The starting design is an 86-residue helical minibinder that lays its second and third helices across a helical face of its target, a MAE_28990/MAE_18760 family HEPN-like nuclease from Actinomycetes. Every structure and effect described here is computed, and no binding has been measured.

Target sequence: MKIRTQEELYDRIYDDLVWRRRELVLFNSQLDRVNSEFSRALLRGSVALLYAHWEGFIKNACHYYLCYLSTCDISFSQLIPELAALALRGKISEAIFAKKIAMRAELVRHIRDRAQERARIPNSRDTVITESNLSYAVLTEILTSVGCDAERYADYADLIDDQLVNSRNKIAHGEYANIARTEWKELSSQVLWMMDDIATQLVNGAVERSYLTSSGLNG

Starting binder: MLEEYIEKAQRFLARQLRRFLRDVKNREDFNEFERELREDFWEFVEDFLEELDDEDFDRIDDIFYYMYREARRFFFRLFLKRRRLR

Here is the predicted structure of the unmutated complex.
């Protein structure tokens, strides 16, 4: 997939977010209309749904951002190191796995000699690895790799790991997970806020060109 | 009833355009404008939907979803256009 304009990137990220928000709002509205036994059943299902939107949005939004960057003509020396490393991931993997010094020397030569060449930023769906377990640690790795600031969500680490991810895991293994209606409403609101804030960071990255180093911005 | 809420939505959007033109100078201003647009729009929708019965809910919700999506697209494109002219 190629995303060629900032307008197209914005549309893809926010169209993905908006239908997810609409679905969660509909779940929230139904919780006020049903009896307590039925609401408890809905609440367990809603945690799994919320997690699915959390993982699905982060994966898609970061993927769209990489699709956009892959159409930009950017050299390795212009890119921030995190994105340059992403573009070199194949060479890095070969160097780590190789038993011969020649393969490792090739990576060093590439870095030294080819900095002015266009970086091929990966845009496959497989580039963003959630591990089907999108904890705060996994989120941090993903956001850092695309040049975003994960520290903005550090205070949410326990919410992500305990209330969202662990609860989903319990439900998936057939274990009883109990969440109160008020806890669900707070959890969904905070997860949606993080998703929206991440969308903002990605679009800002495109508009302000935060994927470039200081020398890249001046060039 | 539906016509009345369409008129309210039109007045809401006109207010947002005036706010945009007055307040938005840079990307940080736009981020704040967009957050406020989202909050104010969903508050407007919640007030409206409290007055509807269940049969009208889904149809009206679809209309407001479309309006919100188009408003966001419009303001982002306007922001980029103004930024490029600077």
């Amino acid at each position: 997939m190629k995303i060629r304009t900032q307008e197209e990137l914005y549309d893809r990220i926010y169209d993905d977010l908006v239908w997810r928000r609409r679905e969660l709002v509909l779940f929230n509205s139904q919780l006020d209309r049903v009896n307590s036994e039925f609401s408890r059943a809905l609440l367990r299902g809603s945690v799994a749904l919320l997690y699915a939107h959390w993982e699905g949005f982060i994966k898609n939004a970061c993927h769209y951002y990489l699709c956009y960057l892959s159409t930009c003509d950017i050299s390795f020396s212009q890119l921030i190191p995190e994105l340059a490393a992403l573009a070199l991931r194949g060479k890095i993997s070969e160097a780590i796995f190789a038993k011969k010094i020649a393969m490792r020397a090739e990576l060093v030569r590439h870095i030294r000699d080819r900095a002015q060449e266009r970086a091929r930023i990966p845009n496959s769906r497989d580039t963003v690895i959630t591990e089907s377990n999108l904890s705060y640690a996994v989120l941090t790795e993903i956001l850092t790799s695309v040049g975003c600031d994960a520290e903005r969500y550090a205070d949410y680490a326990d919410l992500i790991d305990d209330q969202l991810v662990n609860s989903r895991n319990k439900i998936a293994h057939g274990e009883y997970a109990n969440i109160a209606r008020t806890e669900w409403k707070e959890l969904s609101s905070q997860v949606l806020w993080m998703m929206d804030d991440i969308a903002t960071q990605l679009v800002n990255g495109a508009v302000e060109r935060s994927y470039l180093t200081s020398s890249g911005l001046n060039g | 009833m539906l016509e009345e809420y369409i008129e309210k939505a039109q007045r809401f959007l006109a207010r947002q355009l005036r706010r945009f033109l007055r307040d938005v100078k840079n990307r940080e201003d736009f981020n704040e404008f967009e957050r406020e647009l989202r909050e104010d729009f969903w508050e407007f929708v919640e007030d409206f939907l409290e007055e509807l019965d269940d049969e009208d809910f889904d149809r009206i919700d679809d209309i407001f979803y479309y309006m919100y999506r188009e408003a966001r697209r419009f303001f982002f494109r306007l922001f980029l256009k103004r930024r490029r002219l600077r």

The binder's third helix supplies most of the contact. Its Arg69, Arg73, Arg77 and Arg84 form salt bridges along an acidic strip of the target, made of Glu7, Asp11 and Asp15, while its Asp61 and Asp62 pair with target Arg22. Binder Tyr65 and Tyr68 rest on target Val18, and binder Phe76 sits among target Glu7, Tyr10, Val203 and Val207. From the second helix, Arg27, Glu34, Arg38 and Trp42 reach target Asn204, Tyr10, Asp196 and Arg21, respectively. Each variant is made from, and compared with, the best design so far, called the working design.

What happens when the starting binder receives E34I and R38Y?

Prediction: The effect is strongly negative, and the binder can no longer be placed reliably. Glu34 had hydrogen-bonded to target Tyr10, and Arg38 had paired with target Asp196. Isoleucine cannot make that hydrogen bond and tyrosine carries no charge, so either loss may be responsible.

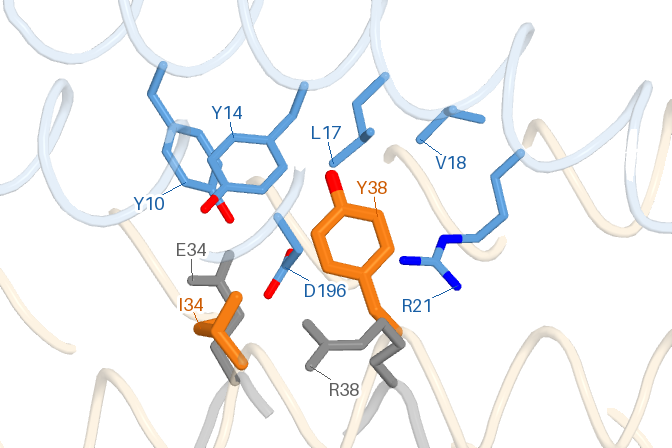
E34I and R38Y near target Tyr10, Arg21 and Asp196, with old side chains in gray, new ones in orange and target residues in blue. Only one of the repeated predictions is pictured each time, with dashes for its possible hydrogen bonds; the discussion ignores those that don't recur across predictions.

How do D54A and R73K affect the design?

Prediction: Their effect is strongly negative, leaving no dependable binding arrangement. Alanine gives up the salt bridge from Asp54 to target Arg33. Lysine keeps the charge of Arg73, but may not span target Asp11 and Asp15 as the broader arginine group did.

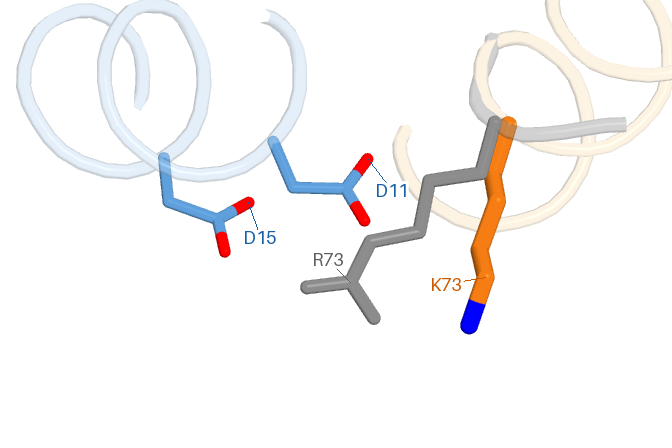
R73K laid onto the earlier design's pose, beside target Asp11 and Asp15.

What follows from R27H with R77M?

Prediction: The effect is negative. His27 hydrogen-bonds to target Glu208, while Met77 touches target Glu7 and Tyr10 but lacks arginine's salt bridge to target Asp11. The binder also shifts, parting its Glu34 from target Tyr10 and its Trp42 from target Arg21. The new contacts apparently do not repay these losses.

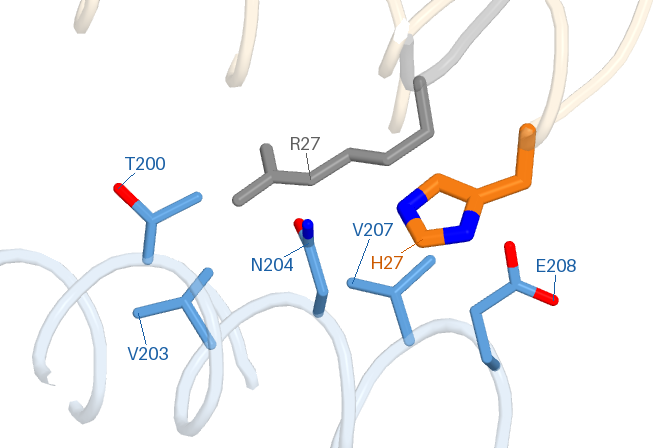
R27H beside target Asn204, Val207 and Glu208.

What about R27K with L80P?

Prediction: A large negative effect results, with no trustworthy placement on the target. Lysine preserves the charge facing target Asn204 and Glu208. Proline replaces a leucine that lay against target Glu7 and Val207, and it cannot donate a helical backbone hydrogen bond. Disruption of the third helix is a plausible cause, though the changes are not separated.

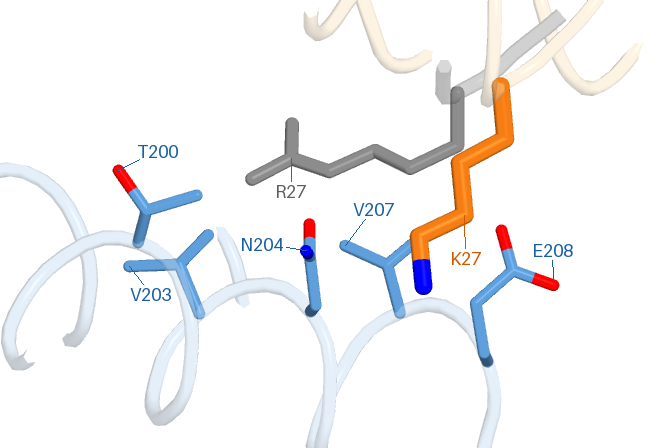
R27K laid onto the earlier design's pose, near target Asn204 and Glu208.

How does the design respond to D61G and R84Y?

Prediction: The effect is negative. Gly61 hardly reaches target Arg22, and Tyr84 exchanges a salt bridge with target Glu7 for a hydrogen bond to target Gln6. Charge pairing is thus lost toward both ends of the third helix, and glycine may also make that helix less stable.

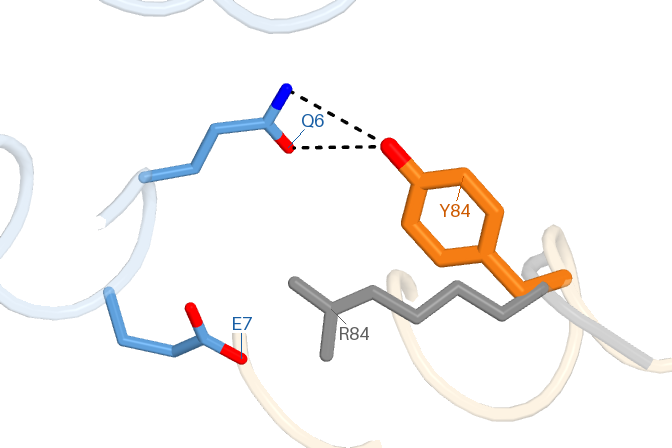
R84Y beside target Gln6 and Glu7.

What do R27L and D61E do together?

Prediction: They have a large positive effect. Leu27 gives up the hydrogen bond to target Asn204 but stays against it and Glu208, and adds contact with the nonpolar target Val207. Glu61, one carbon longer than aspartate, keeps the salt bridge to target Arg22 and now also lies along that side chain. Closer packing at either site could explain the gain. Both changes enter the working design.

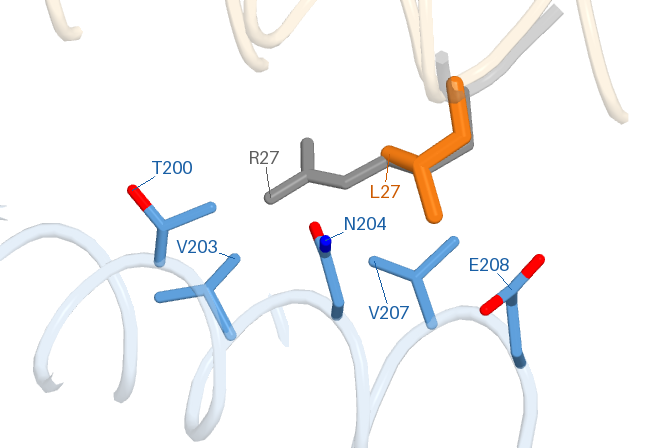
R27L among target Asn204, Val207 and Glu208.

What happens on adding W42F and L49I in the second helix?

Prediction: The effect is positive. The smaller Phe42 keeps tryptophan's contacts with target Arg21 and Val25, though not Arg22, and position 49 only grazes the target before and after. Elsewhere on the helix, binder Phe30 gains contact with target Tyr10, and binder Glu34 and Arg38 with target Tyr14. A smaller ring may let the helix settle closer. Both changes are carried forward.

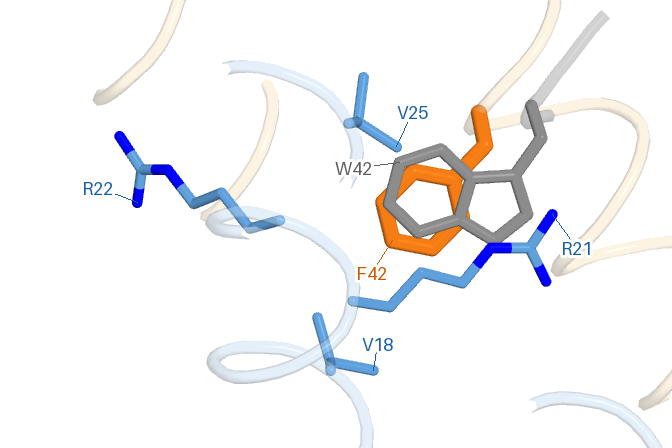
W42F beside target Arg21, Arg22 and Val25.

How does this working design take E61S and R72Q?

Prediction: The effect is about neutral, and neither change is kept. Ser61 holds target Arg22 by a hydrogen bond in place of a salt bridge. Gln72 loses arginine's pairing with target Asp15 but still lies against target Tyr10 and Tyr14. This suggests that neither position strictly needs a charge if contact is maintained.

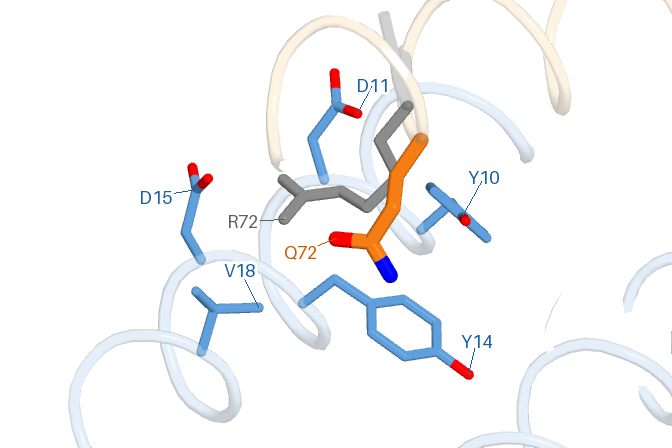
R72Q near target Tyr10, Tyr14 and Asp15.

What comes of R35M with E39A?

Prediction: This pair has a negative effect. In the working design, Arg35 forms a salt bridge with target Asp196 and a hydrogen bond with target Thr200, while Glu39 pairs with target Arg21. Neither nonpolar replacement keeps a lasting contact. The charge pairs seem worth having, even though binder Glu39 lies near the similarly charged target Asp196.

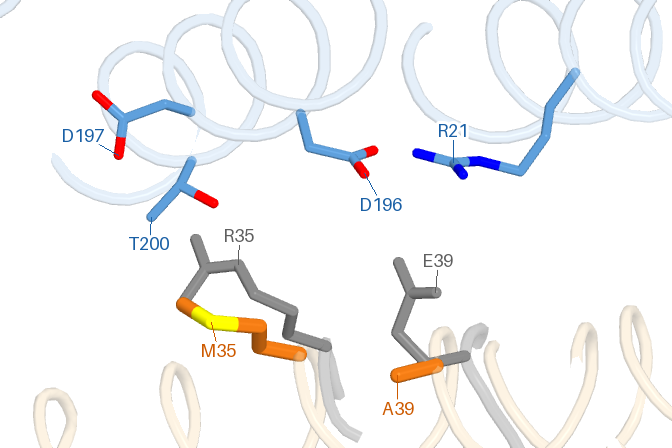
R35M and E39A opposite target Arg21, Asp196 and Thr200.

What if F42W and E61D restore two starting residues?

Prediction: The effect is negative. Trp42 only brushes target Arg21, and Asp61 keeps the salt bridge to target Arg22 without glutamate's packing. The second-helix contacts with target Tyr10 and Tyr14 that arrived alongside Phe42 disappear, although Ile49 remains. This supports a role for Phe42, Glu61 or both.

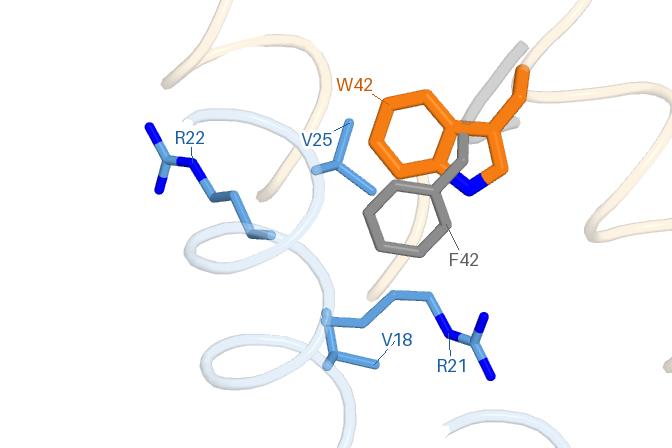
F42W near target Arg21 and Val25.

Where do R73N and R84L leave the design?

Prediction: Here the effect is strongly negative. Asn73 still meets target Asp11, but through a hydrogen bond instead of a salt bridge, and Leu84 loses hold of target Glu7. Binder Arg77 also loses its bridge to target Asp11. Binder Arg69 and Arg72 take up that aspartate, yet this apparently cannot make up for less positive charge along the acidic strip.

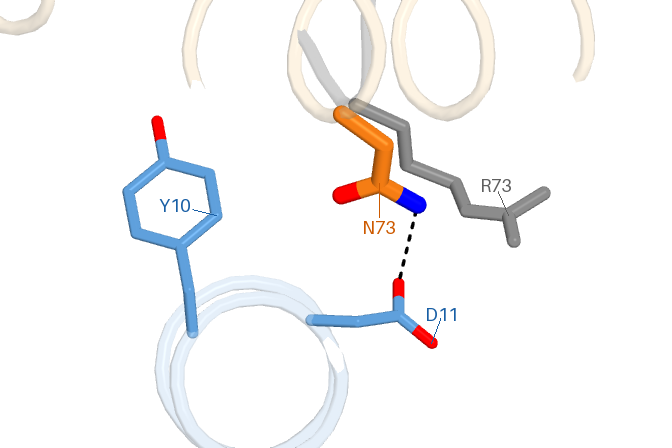
R73N beside target Tyr10 and Asp11.

What is the result of R72E with F76Y?

Prediction: The effect is large and negative. Glu72 largely withdraws from target Tyr10 and Tyr14, and puts a negative charge where arginine had paired with target Asp15. Tyr76 keeps most of phenylalanine's neighbors but loses target Val207. Charge repulsion, a hydroxyl in a largely nonpolar site, or both may account for the drop.

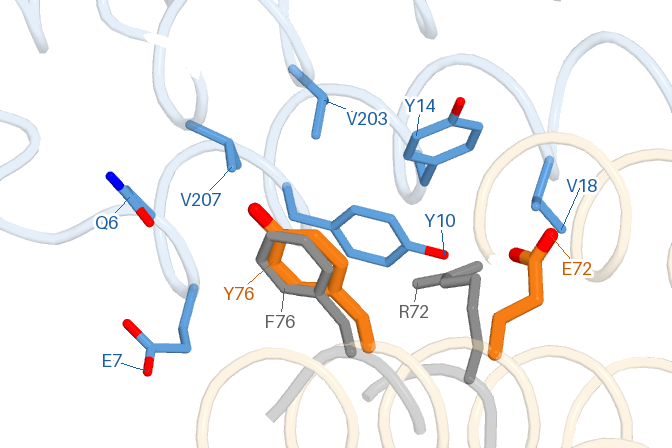
R72E and F76Y among target Tyr10, Tyr14, Val203 and Val207.

How do E34D and R69W play out?

Prediction: Together they have a strongly negative effect. The shorter Asp34 no longer reaches target Tyr10 or Tyr14. Trp69 trades the salt bridge with target Asp15 for contact with target Tyr14, Leu17 and Val18, and the binder moves. New hydrophobic contact need not help when it comes with the loss of established interactions.

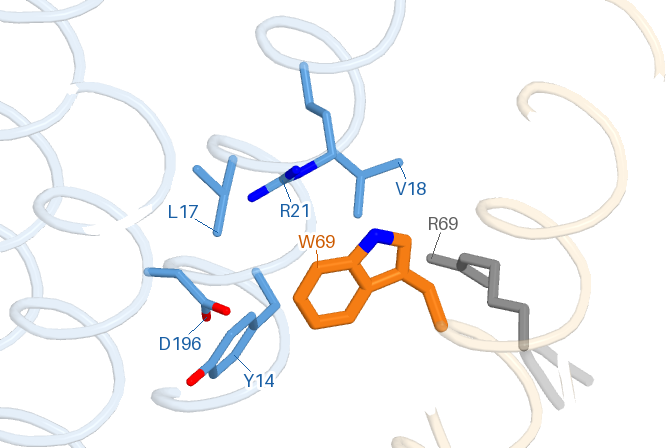
R69W near target Tyr14, Leu17 and Val18, with the old binder laid onto the new pose.

What happens with R38P and E46K?

Prediction: Their effect is negative. Arg38 had lain against target Tyr14 and Leu17 and paired with target Asp196, whereas Pro38 touches only target Arg21 and may distort the second helix. Lys46 does not retain glutamate's contact with target Val25, and binder Glu39 loses its salt bridge to target Arg21.

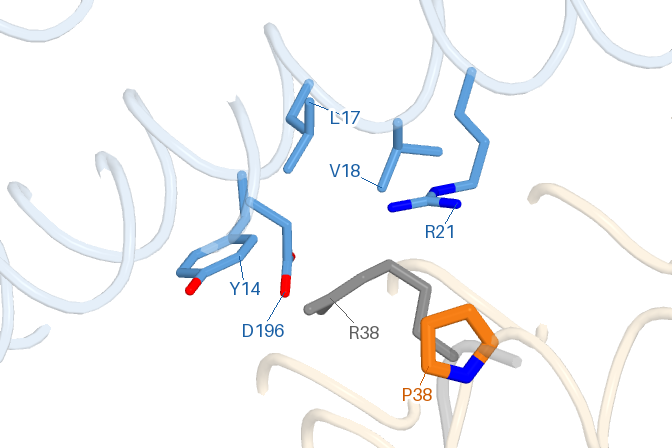
R38P among target Tyr14, Leu17, Arg21 and Asp196.

How does a variant with F76K and R77I fare?

Prediction: The effect is strongly negative, and no reliable complex emerges. Lysine puts a charge where a ring had covered target Tyr10, Val203 and Val207, which is likely to be costly. Isoleucine, meanwhile, cannot replace the salt bridge from Arg77 to target Asp11.

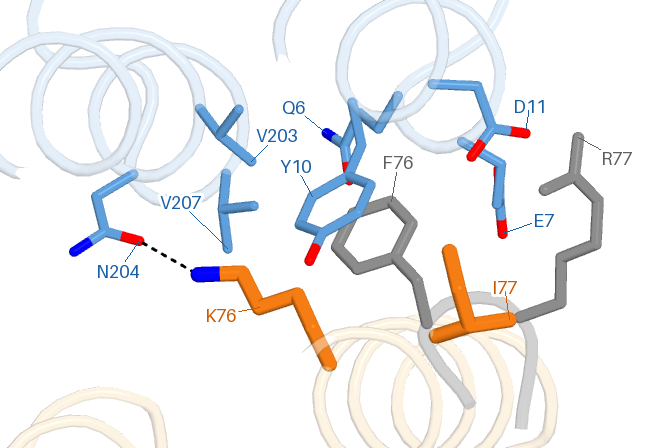
F76K and R77I near target Tyr10, Asp11, Val203 and Val207.

What do N31T and F76T bring?

Prediction: They bring a large negative effect, with the binder's position left uncertain. Asn31 had touched target Thr200 and hydrogen-bonded to target Asn204. Threonine may be too short to do the same, or to fill the space of Phe76, and its branching close to the backbone is less suited to a helix.

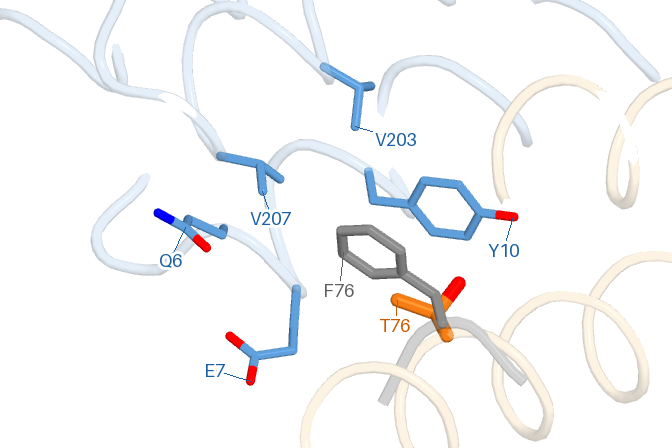
F76T laid onto the earlier design's pose, near target Tyr10, Val203 and Val207.

What follows from Y68G with L80I?

Prediction: The effect is strongly negative. Gly68 removes the ring that rested on target Val18, while Ile80 keeps leucine's contacts with target Glu7 and Val207. The second helix also loses some contact with target Tyr10 and Tyr14. Glycine, with no side chain and a flexible backbone, is the likelier cause, but it is not tested alone.

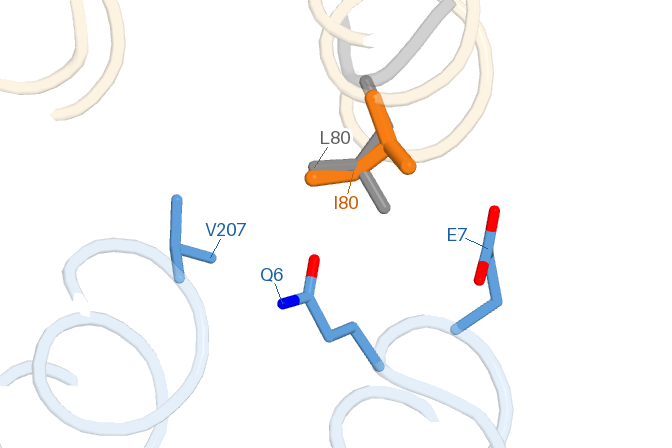
L80I beside target Glu7 and Val207.

What do I49Q and R72K do to the working design?

Prediction: The effect is essentially neutral, so the working design stands. Gln49 gains a hydrogen bond to target Ser29. Lys72 gives up the salt bridge to target Asp15 but stays against target Tyr10 and Tyr14, hydrogen-bonds to the former and reaches target Val18. Lost second-helix contacts with those tyrosines may offset the gains.

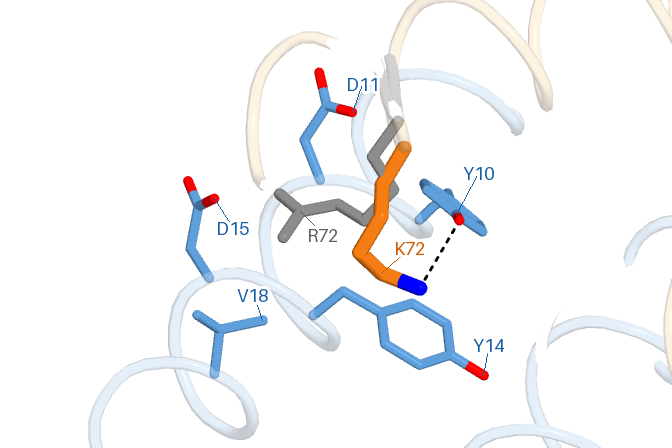
R72K among target Tyr10, Tyr14, Asp15 and Val18.

The best design overall carries R27L, W42F, L49I and D61E. Their combined predicted effect relative to the start is strongly positive, and the interface is modelled with confidence.

Final binder: MLEEYIEKAQRFLARQLRRFLRDVKNLEDFNEFERELREDFFEFVEDFIEELDDEDFDRIEDIFYYMYREARRFFFRLFLKRRRLR

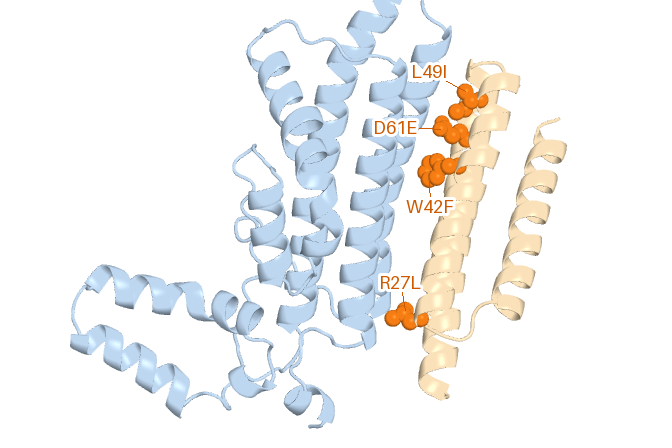
The whole final complex, with the target in pale blue, the binder in pale orange and side chains that differ from the start as orange spheres.

Against this target, the predictions favor two intact helices that combine fitted nonpolar contacts with matched charges. Because changes always come in pairs, preferences at single positions are inferences. The target patch around Tyr10, Val203 and Val207 appears to want phenylalanine at binder position 76, flanked by leucines at 27 and 80, and every variant replacing Phe76 fares far worse. Binder Tyr65 and Tyr68 cover target Val18, and phenylalanine seems to suit position 42, against target Arg21 and Val25, better than tryptophan.

Around these contacts, the predictions favor binder arginines at 69, 73, 77 and 84 along the acidic strip, and at 35 and 38 facing target Asp196. They also favor binder glutamates at 34, 39 and 61, reaching target Tyr10, Arg21 and Arg22. There is some latitude: in the pairs tried, the binder tolerates serine at 61, glutamine at 49, and glutamine or lysine at 72. The predictions disfavor proline or glycine within the contacting helices, a small or charged residue at 76, an acid at 72, and trading established salt bridges for hydrophobic bulk.